Fitting a Nanobody to a Staphylococcus aureus TrkA C-Terminal Domain

This site on a TrkA C-terminal domain-containing protein from Staphylococcus aureus mixes exposed aromatic rings with charged and amide side chains. A binder must cover the rings while compensating any polar group it withdraws from water. All structures and changes in binding described here are computed, not measured.

Target: IDSGIEIFSSYLSNKILLKGLIETHNMLNLLSNVETSLYEIQMLNYKYENIQLRNFPFGGDIIFVRIIRNNESIVPHGDTQLRYGDRLIVTGAKEYVDELKQELEFYF

Starting nanobody: QVQLQESGGGLVQAGGSLRLSCVASGRNSSIYITVWFRQAPGKERKFVAAIKGSKTEYAESVKGRFTISRDNAKNTVHLQMNSLKPEDTAVYYCHSVFSLDLEGYWGKGTQVTVSS

In silico complex, binder last:
Amino acid sequence: IDSGIEIFSSYLSNKILLKGLIETHNMLNLLSNVETSLYEIQMLNYKYENIQLRNFPFGGDIIFVRIIRNNESIVPHGDTQLRYGDRLIVTGAKEYVDELKQELEFYF
Amino acid sequence: QVQLQESGGGLVQAGGSLRLSCVASGRNSSIYITVWFRQAPGKERKFVAAIKGSKTEYAESVKGRFTISRDNAKNTVHLQMNSLKPEDTAVYYCHSVFSLDLEGYWGKGTQVTVSS
């Protein structure tokens, strides 16, 4: 437990103190279950050429961390377009990552 | 060290034909998939045709006019373009993924210009 939150709580309202304890607990849960893995997926489904990420039709819970295009790293946003040949750096549950990989690398 | 080179572009009148080639060098691996794209000036890059094994796909705008084929012995993919239209004017790019490592490579592009 982060003792820093408990120390400065005497100044804060009960509401702010409770939020701090909850957020610290969630961080400790994340640390005790940390298996955050980055995965690389090649964008090899030509049907998604130029689709914006906000319009990308995938229902899995995936975060696009980076796009590597022409050896340059791109920070993706909702208006960023996928391009054939992109290397997508993603994180998410392995099951969803595997589904996305199947859709993008092995569609045809 | 792996290099893809397109060739066969040029200037042709509407109704004419061109045959593009995408030749791989520097690797003795079979091609897993090749896709042709094209990009006209000021426009987005668009899918043209793909070949994977014996399966082929074409953009609707080129069906019946373009034929993609593969020569495995030469690690070469061809795009036969018949009944060319001014709308087909673009730089044509190939991208191939090789079976050995599933790595993909782009060619440098070849210009196709169709005059009316």

Numbering is sequential along each chain and follows no antibody scheme. Initially, the nanobody's Val35, Phe37, Phe47, His95 and Trp106 gather around target Tyr46 and Tyr84, while CDR2 covers target Phe108. Each design mutates the best nanobody so far, called the parent, and is compared with it.

1. Tyr32Asp replaces a CDR1 ring that grazes target Glu105 and Phe106. The mutation is predicted to stabilize the complex and is carried forward. Asp32 makes no persistent contact, and binder Lys52 loses its hydrogen bond to the target Phe108 backbone, so the contacts leave the gain unexplained.

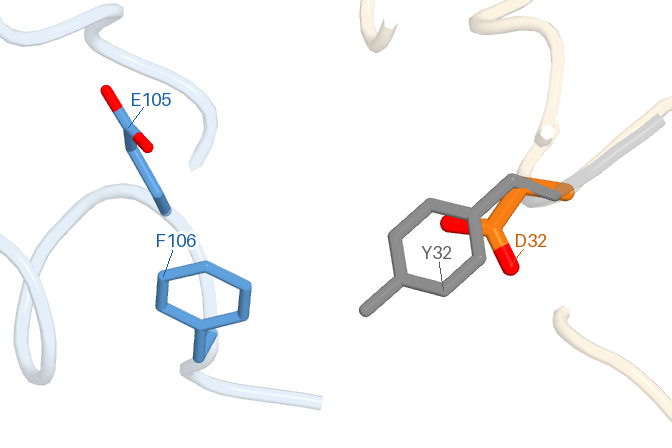
Tyr32Asp beside target Glu105 and Phe106, with the old side chain gray, the new one orange and target residues blue. These views use one predicted model apiece and draw its polar contacts as dashes; only those that persist from model to model count as bonds in the text.

2. Thr56Tyr/His95Trp alters a threonine at the fringe of target Phe108 and a histidine resting against target Tyr84. Strong destabilization is predicted, and the parent stays. Trp95 additionally reaches target Tyr46 and hydrogen-bonds to Glu49, but the pose shifts and binder Val35 and Phe37 lose packing. The indole may be too large here, although its effect is not isolated.

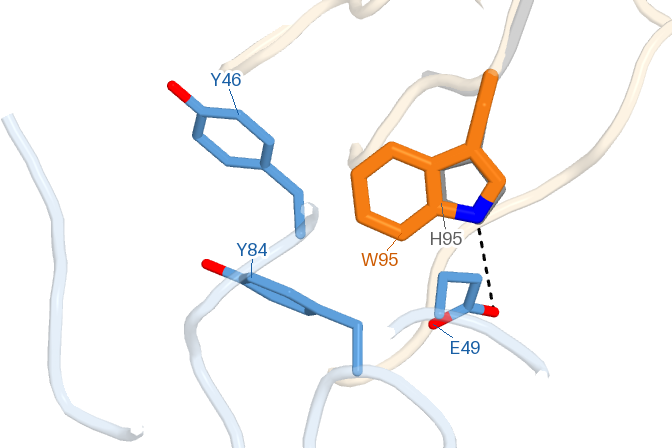
His95Trp with target Tyr46, Glu49 and Tyr84, the old binder superimposed on the new pose.

3. Ile33Asn/Val97Ala changes the residues lying against target Phe108 and Leu44, respectively. The pair is predicted to destabilize the complex severely and is discarded. No reliable pose emerges, so lost hydrophobic contact is only a possible cause.

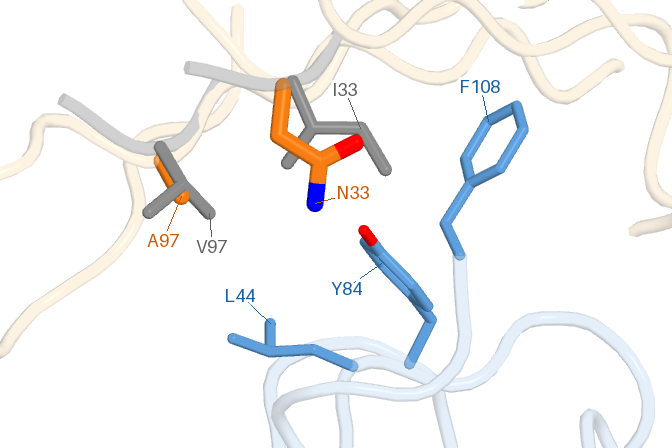
Ile33Asn/Val97Ala superimposed on the earlier pose, with target Leu44, Tyr84 and Phe108.

4. Leu102Ser affects a CDR3 residue whose backbone hydrogen-bonds to target Gln42. Predicted stability is essentially unchanged, and the parent is retained. Serine keeps the backbone bond, suggesting that the leucine side chain contributes little.

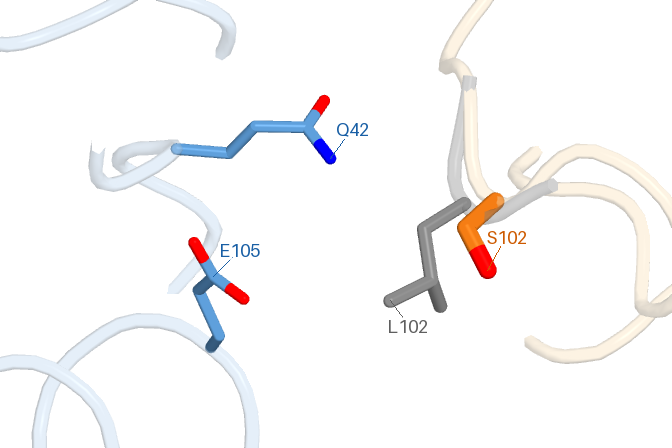
Leu102Ser near target Gln42 and Glu105.

5. Ser29Asp/Glu57Asp combines a position without lasting target contact and a glutamate lying against target Tyr46 and Phe108. Together they are predicted to stabilize the complex, giving a new parent. Asp29 remains out of contact, while Asp57 leaves Phe108 and both touches and hydrogen-bonds to Tyr46. The shorter side chain may place its carboxylate better, but either mutation could be responsible.

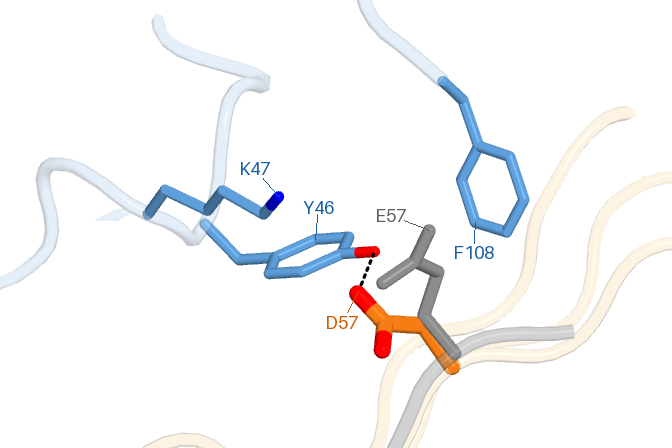
Glu57Asp with target Tyr46, Lys47 and Phe108.

6. Val35Met lengthens a side chain that meets target Tyr46 and Tyr84. The prediction is a greatly destabilized complex, so valine stays. Methionine touches both rings and binder Asp57 gains a salt bridge to target Lys47, but CDR3 loses its contact with target Leu44 and its backbone bond to Gln42. The extra length probably pushes the surfaces out of register.

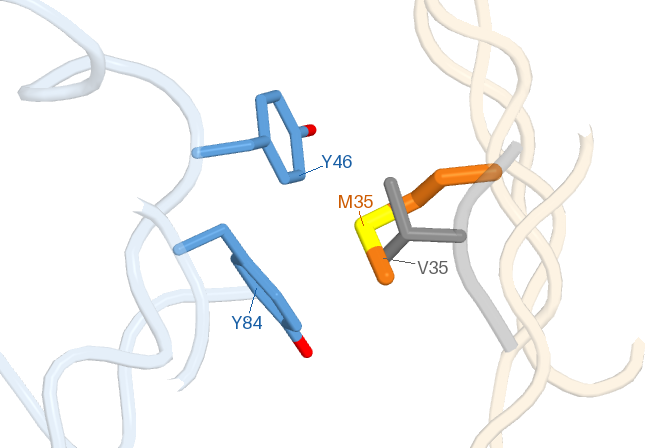
Val35Met against target Tyr46 and Tyr84.

7. Lys52Gly/Gly104Lys removes a side chain covering target Phe108 and adds one where glycine skirts target Gln42. This design is predicted to destabilize the complex markedly and is dropped. Lys104 hydrogen-bonds to Gln42, but the backbone bond from binder Leu102 disappears, and Gly52 scarcely reaches Phe108. Either loss could matter.

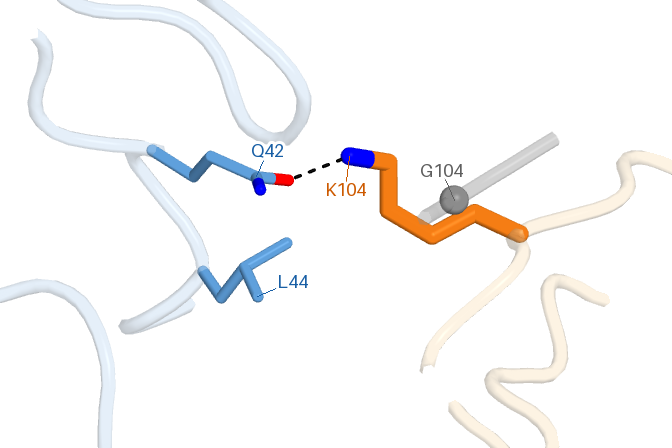
Gly104Lys near target Gln42 and Leu44.

8. Val35Phe/Ile51Trp enlarges the valine against target Tyr46 and Tyr84 and an isoleucine marginal to target Phe108. Severe destabilization is predicted, leaving the parent in place. The variant has no dependable pose. Crowding at position 35 would agree with the methionine result, though the tryptophan may also interfere.

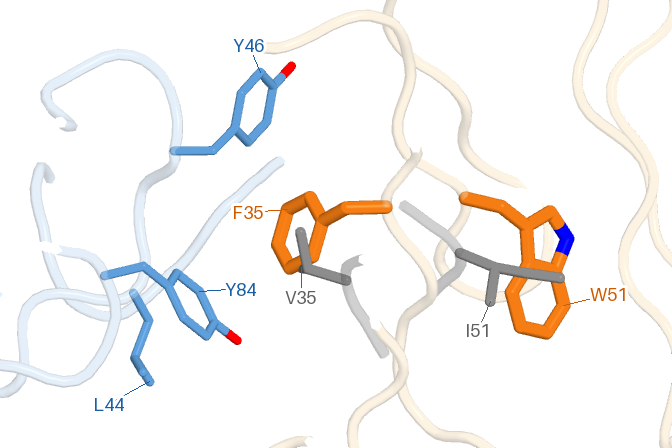
Val35Phe/Ile51Trp with target Leu44, Tyr46 and Tyr84.

9. Ile33Ser/Lys55Arg changes two residues that contact target Phe108. The pair is predicted to destabilize the complex and is not kept. Arg55 stays against Phe108 and adds a hydrogen bond to its backbone, whereas Ser33 makes no stable contact. Losing the contact at position 33 may outweigh the new bond.

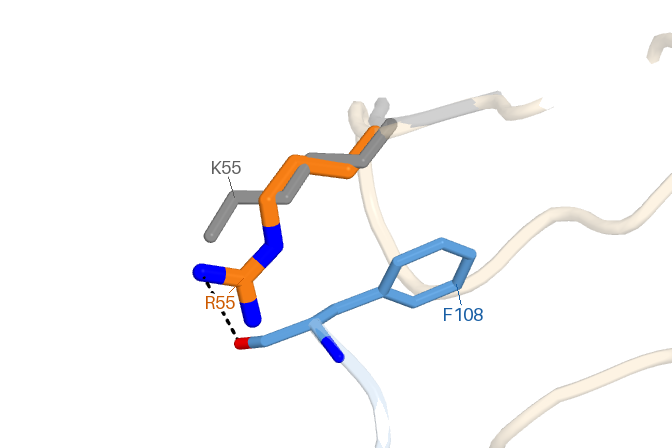
Lys55Arg beside target Phe108.

10. Ile33Arg/Leu102His replaces the isoleucine against target Phe108 and the leucine whose backbone binds target Gln42. The complex is predicted to be stabilized, and this design becomes the parent. Arg33 trades Phe108 for a hydrogen bond to the target Glu105 backbone. His102 retains the Gln42 bond, hydrogen-bonds to Glu105 and lies against it and Phe106. Both mutations thus bring donors to an acidic stretch of helix, a plausible source of their joint gain.

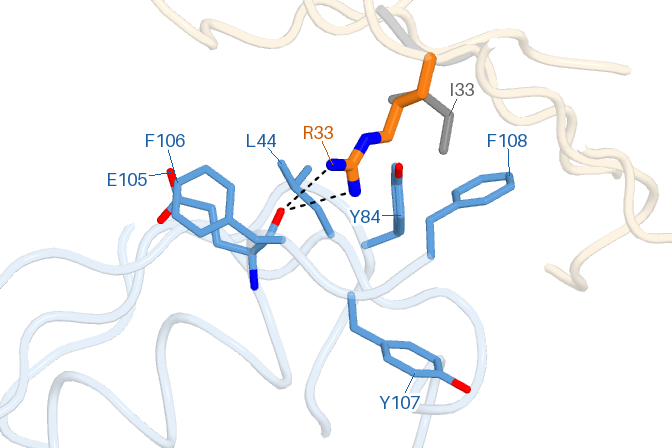
Ile33Arg with target Glu105, Phe106, Tyr107 and Phe108.

11. His102Arg/Glu103Ser alters the histidine engaging target Gln42, Glu105 and Phe106, and a glutamate salt-bridged to target Arg87. The design is predicted neither to stabilize nor to destabilize the complex appreciably, so the parent stands. Arg102 forms a salt bridge with Glu105, while Ser103 loses contact. One ion pair may simply compensate for the other.

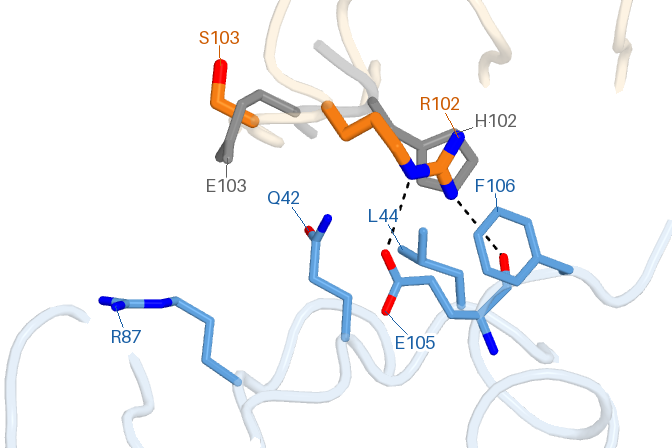
His102Arg/Glu103Ser with target Gln42, Arg87, Glu105 and Phe106.

12. Val35Ile/Lys55Pro modifies the valine against target Tyr46 and Tyr84 and a lysine against target Phe108. It is predicted to destabilize the complex and is set aside. The new residues keep those partners, but binder His102 shifts its hydrogen bond from the side chain of target Glu105 to the backbone. Added bulk at position 35 or proline's constraint on CDR2 could be responsible.

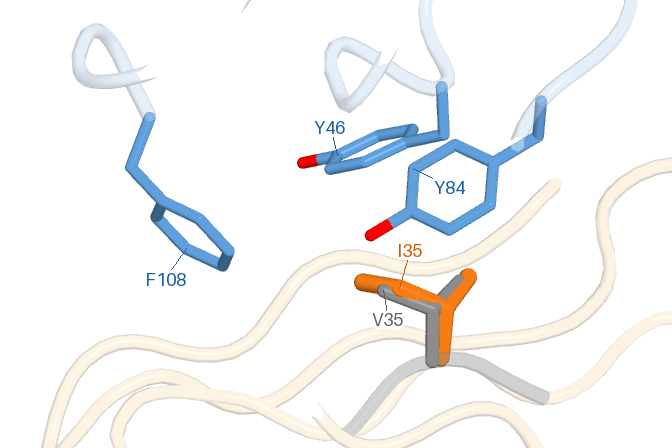
Val35Ile with target Tyr46, Tyr84 and Phe108.

13. Arg33Tyr replaces the residue that hydrogen-bonds to the target Glu105 backbone. This mutation alone is predicted to destabilize the complex, and arginine is retained. Tyrosine loses the bond and only brushes target Leu44 and Tyr84. Arginine's reach and positive charge probably suit this position better than a rigid ring.

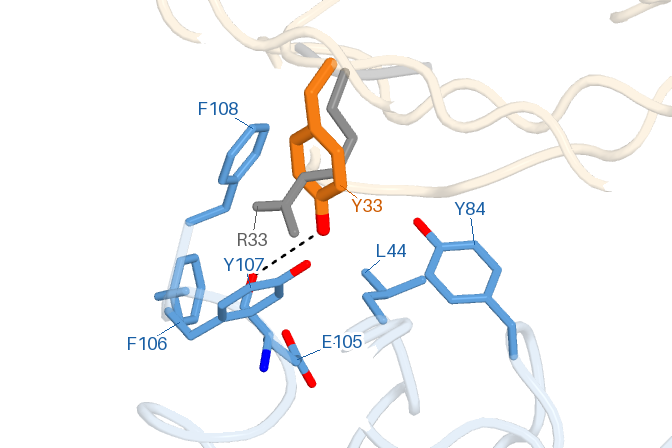
Arg33Tyr with target Leu44, Tyr84 and Glu105.

14. Asp57Val/Gly104Tyr changes the aspartate bonded to target Tyr46 and the glycine bordering target Gln42 and Arg87. A large destabilization is predicted, and neither mutation is kept. Tyr104 fits against target Gln42, Leu44 and Gly85, hydrogen-bonding to Arg87 and the Gly85 backbone. However, Val57 cannot hydrogen-bond to Tyr46, and binder Val35 and Phe37 lose that ring. Peripheral gains apparently fail to repay losses at the center.

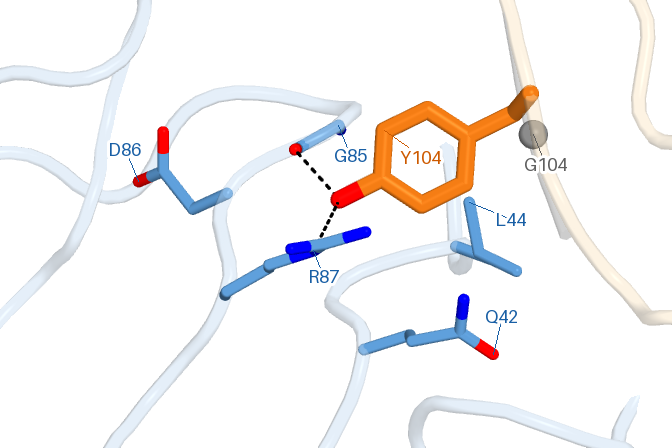
Gly104Tyr with target Gln42, Leu44, Gly85 and Arg87.

15. Ala50Phe/Gly104Ser enlarges an alanine touching target Tyr46 and Phe108, along with the same glycine near Gln42 and Arg87. The complex is predicted to be destabilized, so the parent continues. Ser104 hydrogen-bonds to Gln42 and Phe50 meets both rings, but binder Phe37 loses Tyr46. The added ring may crowd that tyrosine, though serine could share the cost.

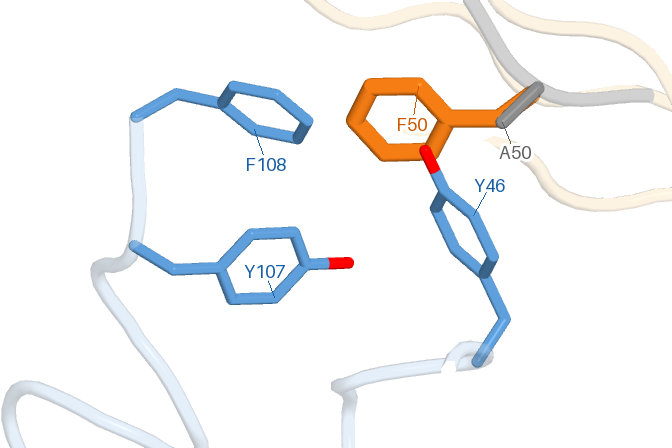
Ala50Phe with target Tyr46, Tyr107 and Phe108.

16. Ile51Val/Gly104Arg trims the isoleucine at the edge of target Phe108 and replaces the glycine beside target Gln42 and Arg87. These mutations are predicted to destabilize the complex and are not adopted. Val51 remains marginal. Arg104 hydrogen-bonds to Gln42 but approaches the like-charged Arg87, and binder His102 loses its bonds to Gln42 and Glu105. Repulsion may add to a broader difficulty in accommodating a side chain here.

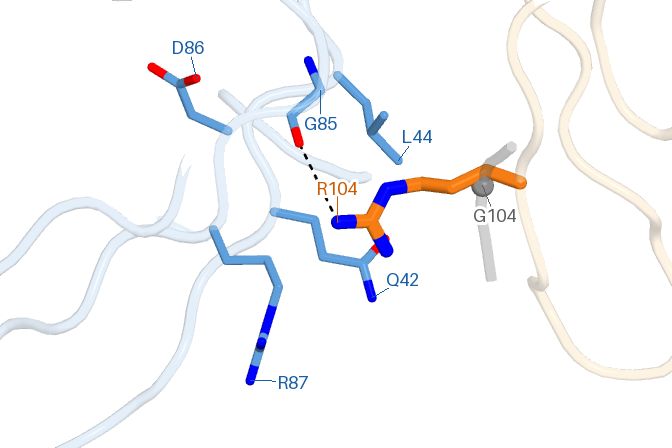
Gly104Arg with target Gln42, Leu44 and Arg87.

The best nanobody is design 10, carrying Ser29Asp/Tyr32Asp/Ile33Arg/Glu57Asp/Leu102His. It is predicted to stabilize the complex greatly relative to the start, with a confidently modelled interface.

Final nanobody: QVQLQESGGGLVQAGGSLRLSCVASGRNDSIDRTVWFRQAPGKERKFVAAIKGSKTDYAESVKGRFTISRDNAKNTVHLQMNSLKPEDTAVYYCHSVFSLDHEGYWGKGTQVTVSS

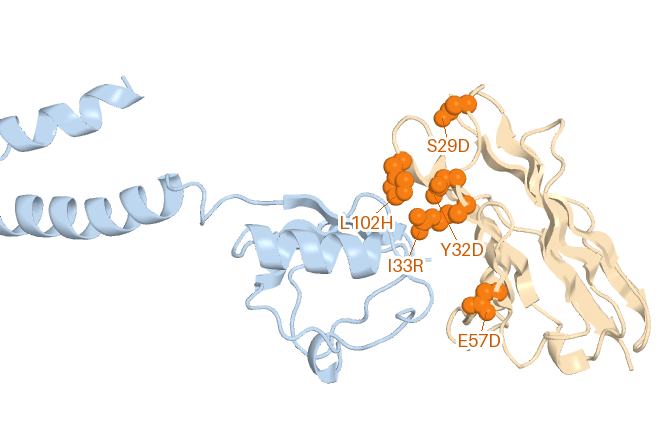
The final complex, with the target pale blue, the binder pale orange and side chains that differ from the start as orange spheres.

The predictions favor preserving the close fit around target Tyr46 and Tyr84: a compact valine at binder position 35, alanine at 50, His95, the framework rings Phe37, Phe47 and Trp106, and a short hydrogen-bonding carboxylate at 57. Binder Val97 covers target Leu44, and Lys52 and Lys55 flank target Phe108. Polar contacts surround this core, with binder Glu44 bonded to target Gln81, Arg45 paired with target Glu49, and Glu103 with target Arg87. Near target Glu105, the models favor donors, namely arginine at binder position 33 and histidine, or possibly arginine, at 102. Aspartates at 29 and 32 accompany predicted gains without steady contacts.

The predictions argue against extra bulk at binder position 35 and against tyrosine at 33. Less certainly, because these mutations occur only in pairs, they disfavor large rings at 50 and 95 and any replacement of Gly104. New contacts seem to offer little here when they displace the existing packing against the target's tyrosines.